# Shaping a nanobody for the surface of SdhE

The nanobody in this series covers a mostly helical surface of SdhE, an FAD assembly factor from Liberibacter. One helix offers a hydrophobic patch of valine and methionine, flanked by serines and glutamates. A neighbouring stretch adds a tyrosine, a proline and several charged side chains.

Target sequence: MKKNMNLQCRKIVYRCWRRGTREMDLILGSFVDHFILELSSVELTMLESIIEEDDSNLFKWFTGMEKPPEYLRTPIFKKIYDYYSNNLDRKNMLGSLQ

Starting nanobody: QVQLQESGGGLVQAGGSLRLSCAASERISSLLLMGWYRQAPGKEREFVATIAWDGDKLYADSVKGRFTISRDNAKNTVYLQMNSLKPEDTAVYYCAAVLYRGGRHYRYWGQGTQVTVSS

Predicted complex (target, then binder):
């Protein structure tokens, strides 16, 4: 049974699509559009913490240019990373940004 | 400031069990998350398990089915029951907590407790 998004989820989706760059919109926004209804309470809480980080840092971490700080090395961070690398053509995105 | 104190580490044979405890200086019911990370020699610190304020839990795949996180609000303590221990579980185990206050997330670490699993 599919349920309507609650307020927490709607705020997260809104914030994920309101980043300072198009690239970060695509990384976070595409992820939440696909996964938001499948995330547990713990995963949603961890995601809220991730989306507080600066876009320049998030971009470096999610594209593999730098490792994230240890407190962000969690299953939810890995899920976002894997989704981006597998379901968005990140090689083409990285190539066009170079 | 939240202070975290781990206990319950030690030396155990493979296949054995240990229970780690983490006592918090603030009520754990007011913390969004409490959990455990671990760091083996020569490796980076990795996520183990967390329990949220509403009791929901998340485990790393490597410990799922063997480790159980729980909390006791009356004792202001979070536990990690570690069963079927393997030499690969040898690490310093760190308690971690997340407080949400004033629209921001604050993170705290304990000092760590050593777990050593011998074959």
């Amino acid at each position: 049974m599919k349920k309507n998004m609650n307020l927490q989820c709607r705020k997260i989706v809104y914030r994920c699509w309101r980043r300072g760059t198009r690239e970060m919109d695509l990384i976070l926004g595409s992820f939440v559009d696909h996964f938001i209804l499948e995330l547990s309470s713990v995963e949603l809480t961890m995601l809220e913490s991730i989306i507080e980080e600066d876009d320049s840092n998030l971009f470096k971490w999610f594209t593999g240019m730098e490792k994230p700080p240890e407190y962000l090395r969690t299953p939810i961070f890995k899920k976002i990373y894997d989704y981006y690398s597998n379901n968005l053509d990140r090689k083409n995105m990285l190539g066009s940004l170079q | 400031q939240v202070q975290l104190q781990e206990s319950g580490g030690g030396l155990v044979q493979a296949g054995g069990s240990l229970r780690l405890s983490c006592a918090a200086s603030e009520r754990i019911s007011s913390l969004l998350l409490m959990g455990w990370y671990r760091q083996a020699p020569g490796k980076e610190r990795e996520f183990v398990a967390t329990i949220a304020w509403d009791g929901d839990k998340l485990y790393a795949d490597s410990v799922k089915g063997r480790f159980t996180i729980s909390r006791d609000n009356a004792k202001n303590t979070v536990y990690l029951q570690m069963n079927s221990l393997k030499p690969e579980d040898t690490a310093v185990y760190y308690c971690a907590a997340v407080l949400y206050r004033g629209g921001r997330h604050y993170r705290y670490w304990g000092q760590g407790t050593q777990v050593t699993v011998s074959s």

All structures and binding effects here come from computational prediction, not from laboratory measurement. Residues are numbered sequentially along each chain, not by an antibody scheme.

In the starting model, binder L33, F47, T50 and L58 gather around target M46. The binder's CDR2 loop meets target S41 and V42, CDR3 reaches target E48, S49, E52 and Y71, and framework residues E44 and R45 form salt bridges. Each mutant is made from the current lead, the best design so far, which at first is the starting nanobody.

## 1. L58I + H105R

Introducing L58I + H105R is predicted to lower binding to the target. In the lead, L58 in CDR2 rests against target V42, M46 and P75, while H105 in CDR3 touches target E48 and hydrogen-bonds to E52. Arginine might seem suited to those glutamates, but the mutant cannot be placed reliably, and either replacement could be responsible.

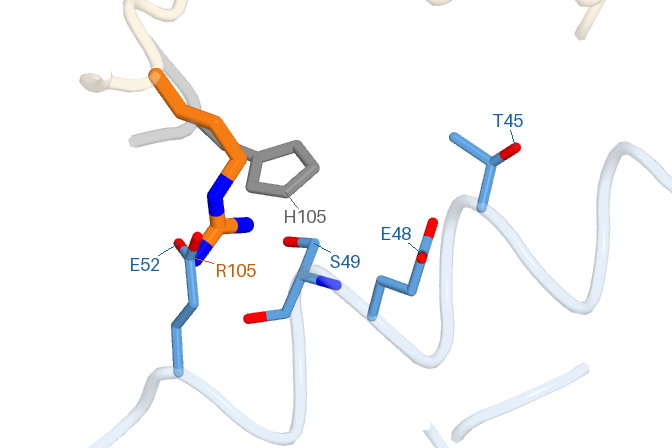
H105R laid onto the lead's pose, with the old side chain gray, the new one orange and target T45, E48, S49 and E52 blue. Each close-up shows one of several predicted models, with close polar atoms joined by dashes; the text counts only contacts that most of the models share.

## 2. L32F + R104L

When L32F + R104L is introduced into the current lead, predicted binding declines. L32 in CDR1 lies against target T45, and R104 in CDR3 only grazes target E52. No dependable pose emerges. The larger ring may crowd the helix, or the lost positive charge may matter near an acidic surface.

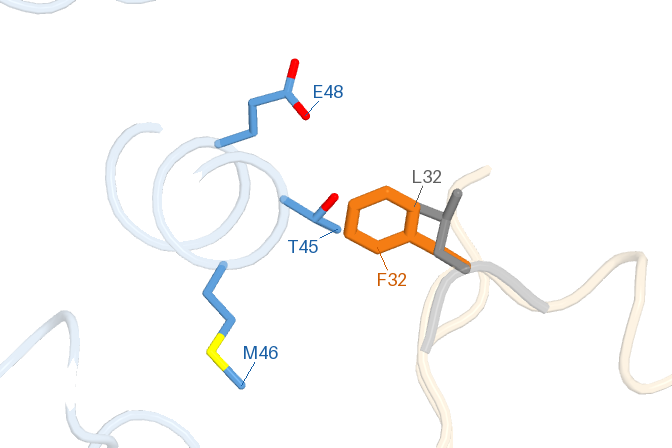
L32F laid onto the lead's pose, beside target T45, M46 and E48.

## 3. D56E + H105I

Once D56E + H105I is made, the modelled interaction is undermined. D56 in CDR2 hydrogen-bonds to the backbone of target S41 and V42, where a helix begins and a short carboxylate is often welcome. Glutamate may overreach, and isoleucine cannot reproduce the histidine side chain's bond to target E52. With the pose uncertain, both ideas remain inferences.

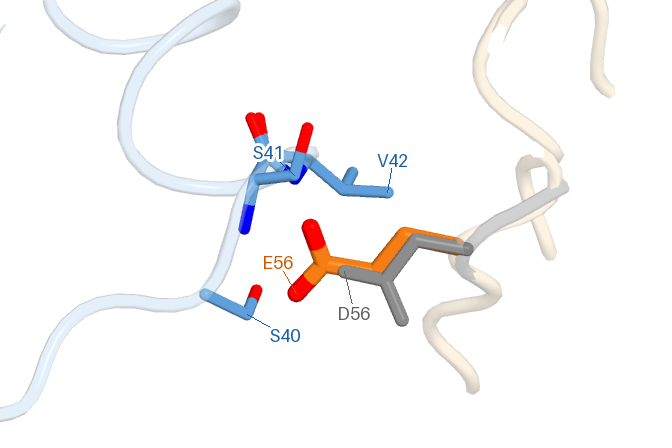
D56E laid onto the lead's pose, beside target S40, S41 and V42.

## 4. R107G

Introducing R107G is expected to lower binding. R107 in CDR3 hydrogen-bonds to target S49 and leans on target Y71, and without it the complex is poorly defined. Glycine offers no side chain for either contact and may also loosen the loop.

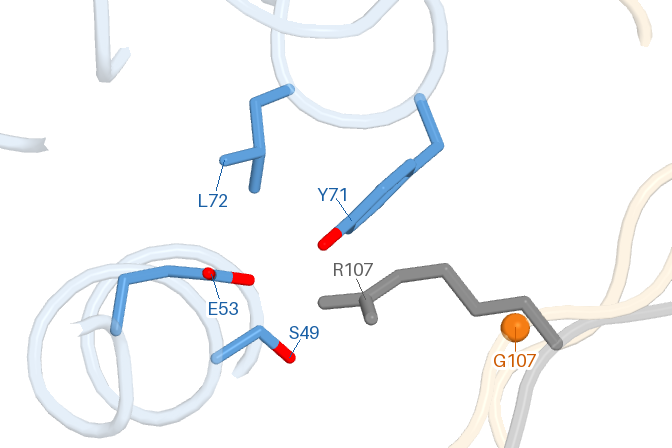
R107G beside target S49, E53, Y71 and L72.

## 5. A52R

When A52R enters the current lead, computed binding declines. A52 in CDR2 just brushes target V42, and the mutant has no trustworthy placement. A long, charged side chain probably fits badly next to the hydrophobic patch.

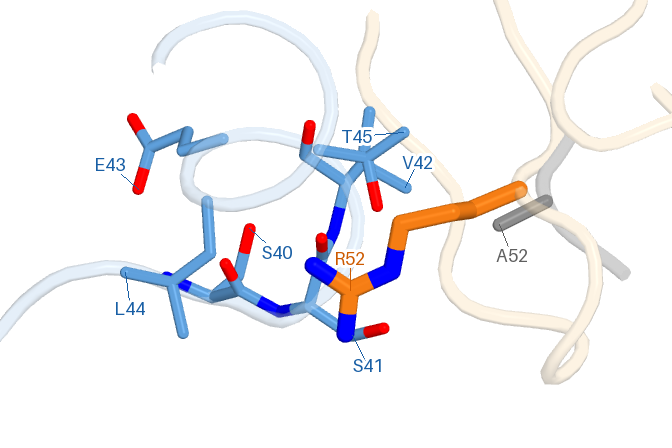
A52R laid onto the lead's pose, beside target residues S40 through T45.

## 6. L58Y

Once L58Y is made, the predicted interaction is weakened. The leucine nestles among target V42, M46 and P75, whereas the tyrosine version finds no clear binding position. This nonpolar site may not accommodate a rigid ring tipped with a hydroxyl.

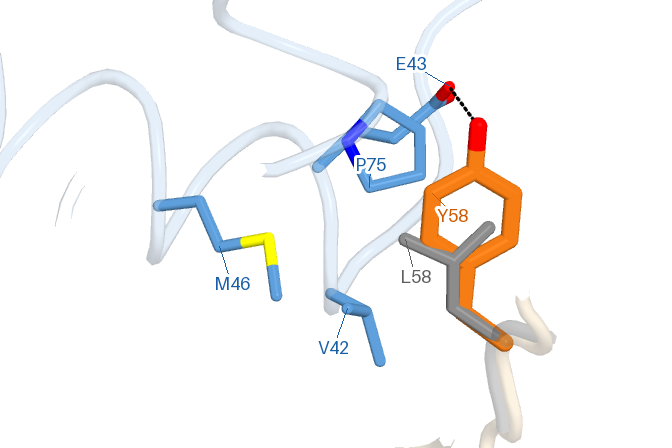
L58Y beside target V42, E43, M46 and P75.

## 7. K57V + L58Y

Introducing K57V + L58Y lowers predicted binding. K57 in CDR2 has only a glancing contact with target V42, and the pose is again unresolved. Valine there does not make up for the neighbouring tyrosine, which is unfavorable on its own.

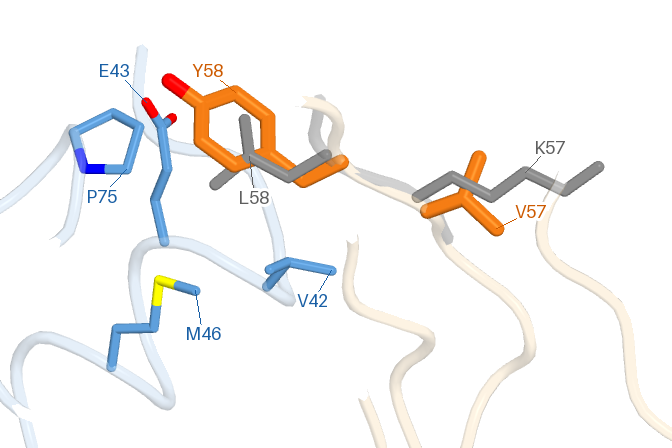
K57V + L58Y beside target V42, E43, M46 and P75.

## 8. L32A + D54R

When L32A + D54R is introduced, predicted binding improves greatly, and this mutant becomes the current lead. A32 only skims target T45, where leucine packed. In CDR2, R54 gives up the aspartate's hydrogen bond to target S41 and finds no stable partner.

Elsewhere, binder D56 loses its hold on target V42, while the backbone of binder H105 gains a hydrogen bond to target E52. A smaller residue at position 32 may let CDR3 settle better, but the contacts hardly explain so large a gain, and neither replacement is tested alone.

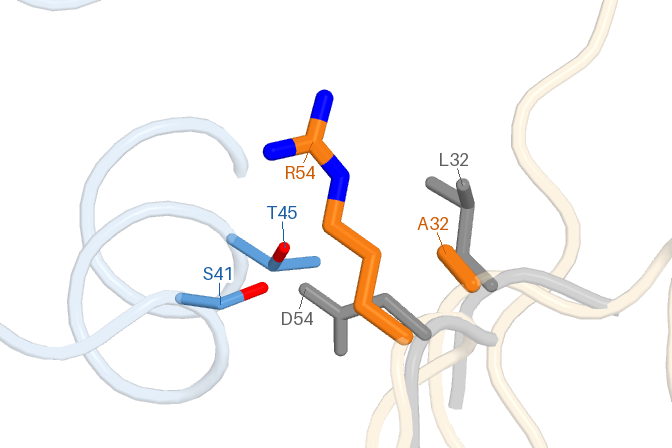
L32A + D54R beside target S41 and T45.

## 9. D56R + R107K

Once D56R + R107K is made, the modelled interaction is severely undermined. In the new lead, D56 still bonds to the backbone of target S41, and R107 engages target S49 and Y71 while forming a salt bridge with target E53. The mutant has no reliable pose. Reversing the charge at the helix start is a plausible cause, as is lysine's lack of a flat hydrogen-bonding group.

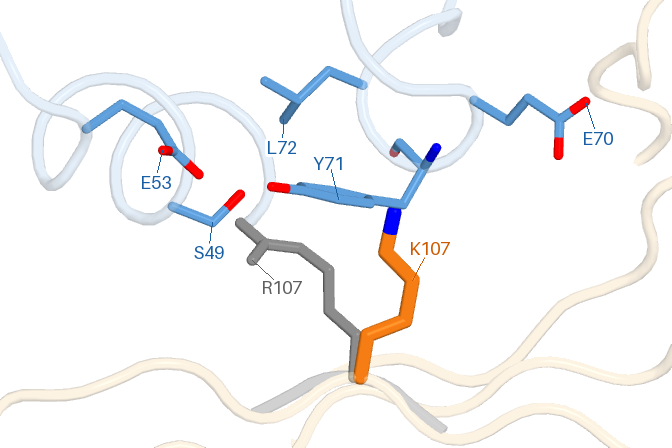
R107K laid onto the lead's pose, beside target S49, E53, E70, Y71 and L72.

## 10. L58M + R107L

Introducing L58M + R107L is predicted to reduce binding. M58 keeps the leucine's partners and also reaches target E43. L107 still lies against target Y71 but loses the polar links to target S49 and E53. That loss seems the likelier cause, although the pair does not isolate it.

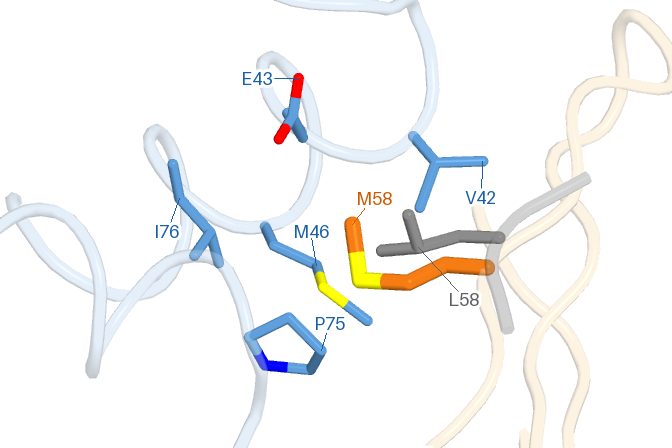
L58M beside target V42, E43, M46, P75 and I76.

## 11. Y100L + R107L

When Y100L + R107L enters the current lead, computed binding falls sharply. L107 again retains only target Y71. Position 100 in CDR3 has no persistent target contact before or after, so the contacts do not explain the steeper drop than in mutant 10. The tyrosine may help shape the loop.

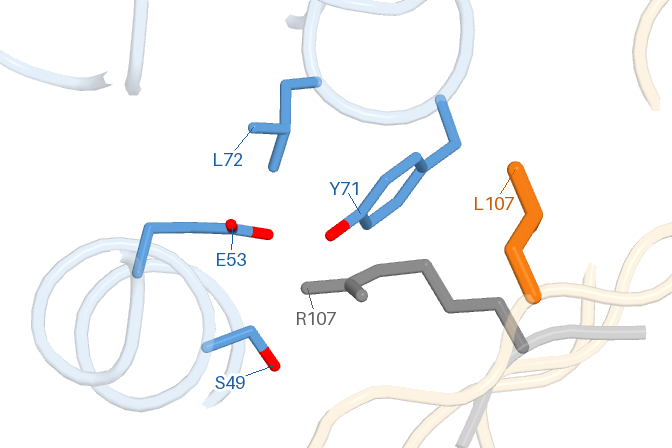
R107L beside target S49, E53, Y71 and L72.

## 12. H105L

Once H105L is made, the predicted interaction is greatly weakened. The lead's H105 sits against target E48, S49 and E52, bonding to E52 through both backbone and side chain. The mutant cannot be positioned with confidence. Leucine is of broadly similar size, which suggests that the polar ring matters.

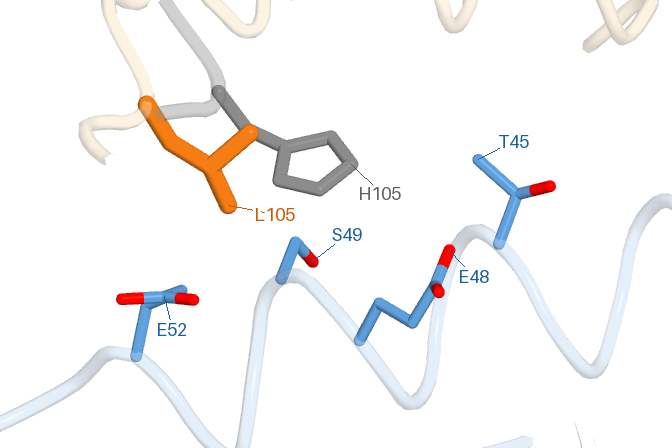
H105L beside target T45, E48, S49 and E52.

## 13. R54D + H105L

Introducing R54D + H105L is expected to lower binding substantially. R54 has no lasting target contact to lose, but the histidine ring facing target E52 is again removed, and no convincing pose results. H105L alone causes a large drop, and restoring aspartate does not rescue it.

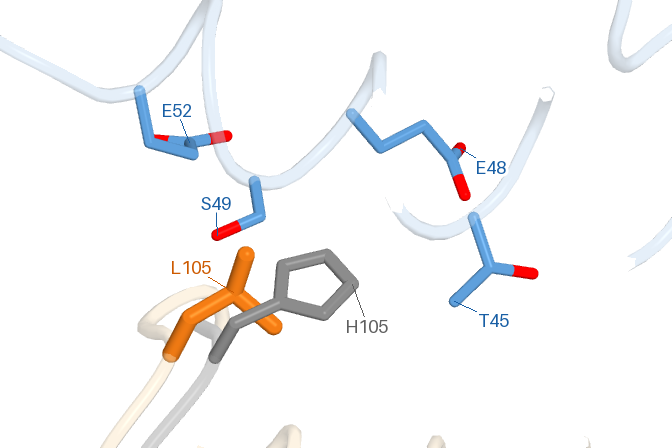
H105L, from this pair, near target T45, E48, S49 and E52.

## 14. K57T + H105L

When K57T + H105L is introduced, modelled binding declines. T57, like the lysine, only grazes target V42. L105 rests on target S49 and E52 without hydrogen bonds, binder D56 regains contact with target V42, and binder F47 slips off target M46. The penalty is milder than for H105L alone, for reasons the contacts leave unclear.

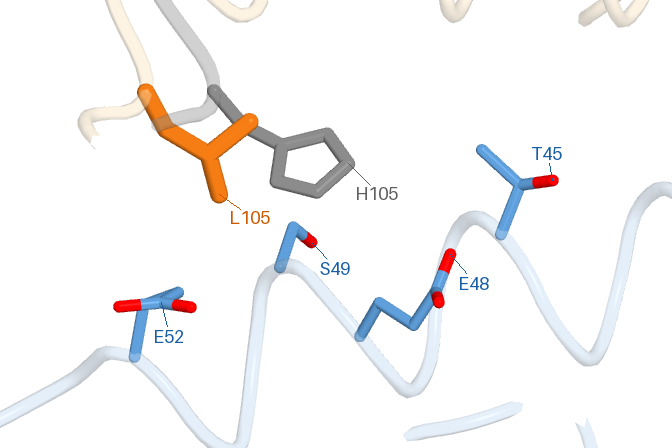
H105L with target T45, E48, S49 and E52 around it.

## 15. M34I + R54D

Once M34I + R54D is made, the predicted interaction is strengthened, and this mutant becomes the current lead. D54 recovers its hydrogen bond to target S41. Binder D56 gains bonds to target S40 and the V42 backbone and packs against that valine again, although binder T50 leaves target M46.

Position 34 in CDR1 makes no steady contact as either residue, so any contribution is probably indirect. The restored CDR2 network is an appealing explanation, but the credit cannot be divided. L32A is carried forward, and R54 proves dispensable in this background.

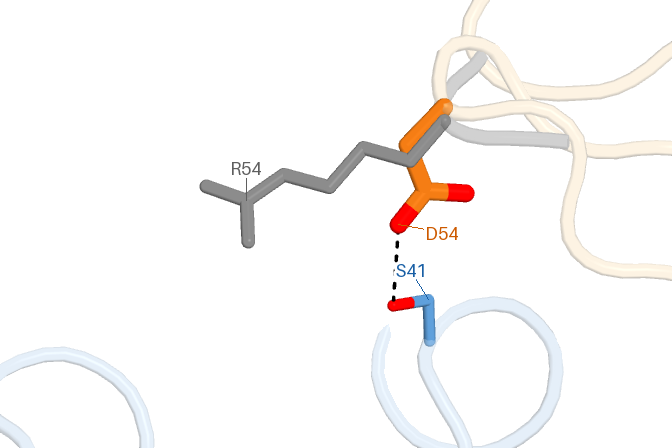
R54D beside target S41.

## 16. H105L

Introducing H105L into this lead lowers predicted binding. Leucine stays against target S49 and E52 but loses target E48 and the hydrogen bonds to E52. Binder L33 and T50 also part from target V42. Binder Y37 now touches target Y71, and binder R107 shifts its bond to the backbone of target S49 and pairs with target E53, but these gains apparently do not compensate.

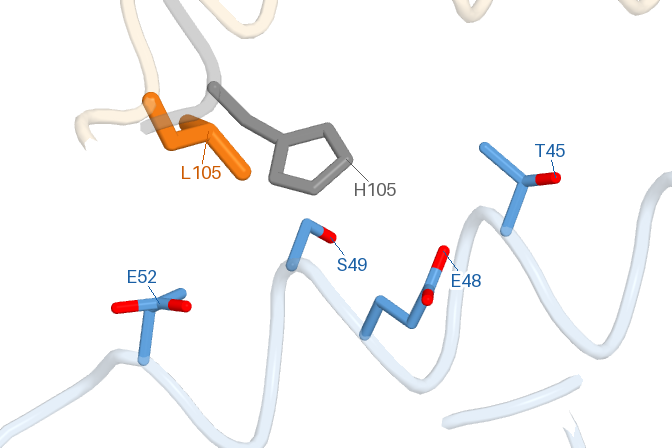
H105L next to target T45, E48, S49 and E52.

## 17. R107H

When R107H is introduced, predicted binding improves greatly, and this mutant becomes the current lead. Histidine keeps both the hydrogen bond to target S49 and the contact with target Y71, while binder framework residue W109 gains packing against target E70.

A compact, flat, polar ring may serve both roles with less flexibility than arginine, a combination that glycine, leucine and lysine lack. The modest change in contacts does not fully explain the size of the gain.

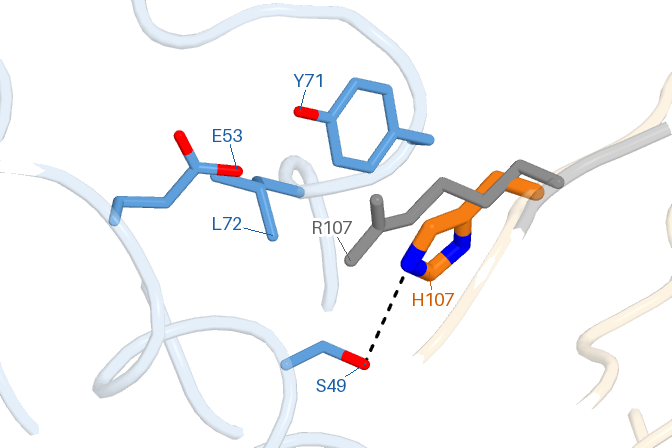
R107H beside target S49, E53, Y71 and L72.

## What SdhE asks of a binder

The best design overall is the starting nanobody with L32A + M34I + R107H. It ranks far above the start, and its interface is predicted with confidence.

Final sequence: QVQLQESGGGLVQAGGSLRLSCAASERISSLALIGWYRQAPGKEREFVATIAWDGDKLYADSVKGRFTISRDNAKNTVYLQMNSLKPEDTAVYYCAAVLYRGGRHYHYWGQGTQVTVSS

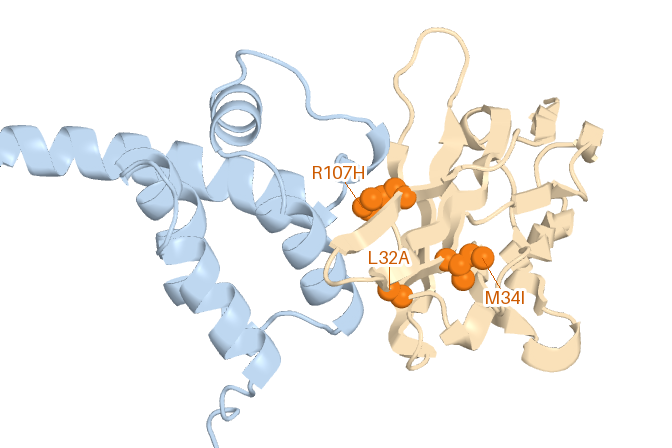
The final complex, with the target pale blue, the binder pale orange and the side chains from L32A + M34I + R107H as orange spheres.

The predictions favor a hydrophobic centre with short polar groups around it. Binder L33, F47 and L58 cover the patch formed by target V42, M46 and P75, and no mutant that replaces L58 beats its lead. Aspartates at binder positions 54 and 56 suit target S40, S41 and V42 at the start of the helix. In CDR3, histidine is favored at 105, facing target E52, and at 107, between target S49 and Y71.

The framework contributes too, though these positions are never varied: binder E44 pairs with target K67 and R73, binder R45 pairs with target E70, and binder W109 lies against target E70 and Y71. Binder A32 and I34 belong to the favored combination, but neither is tested alone.

The predictions argue most directly against leucine at binder position 105, glycine at 107, tyrosine at 58 and arginine at 52. Paired replacements also caution against enlarging position 32, lengthening or reversing the charge of 56, and placing leucine or lysine at 107. Along the acidic edge of this site, they favor side chains that both pack and hydrogen-bond, and positive charge alone does not appear to be enough.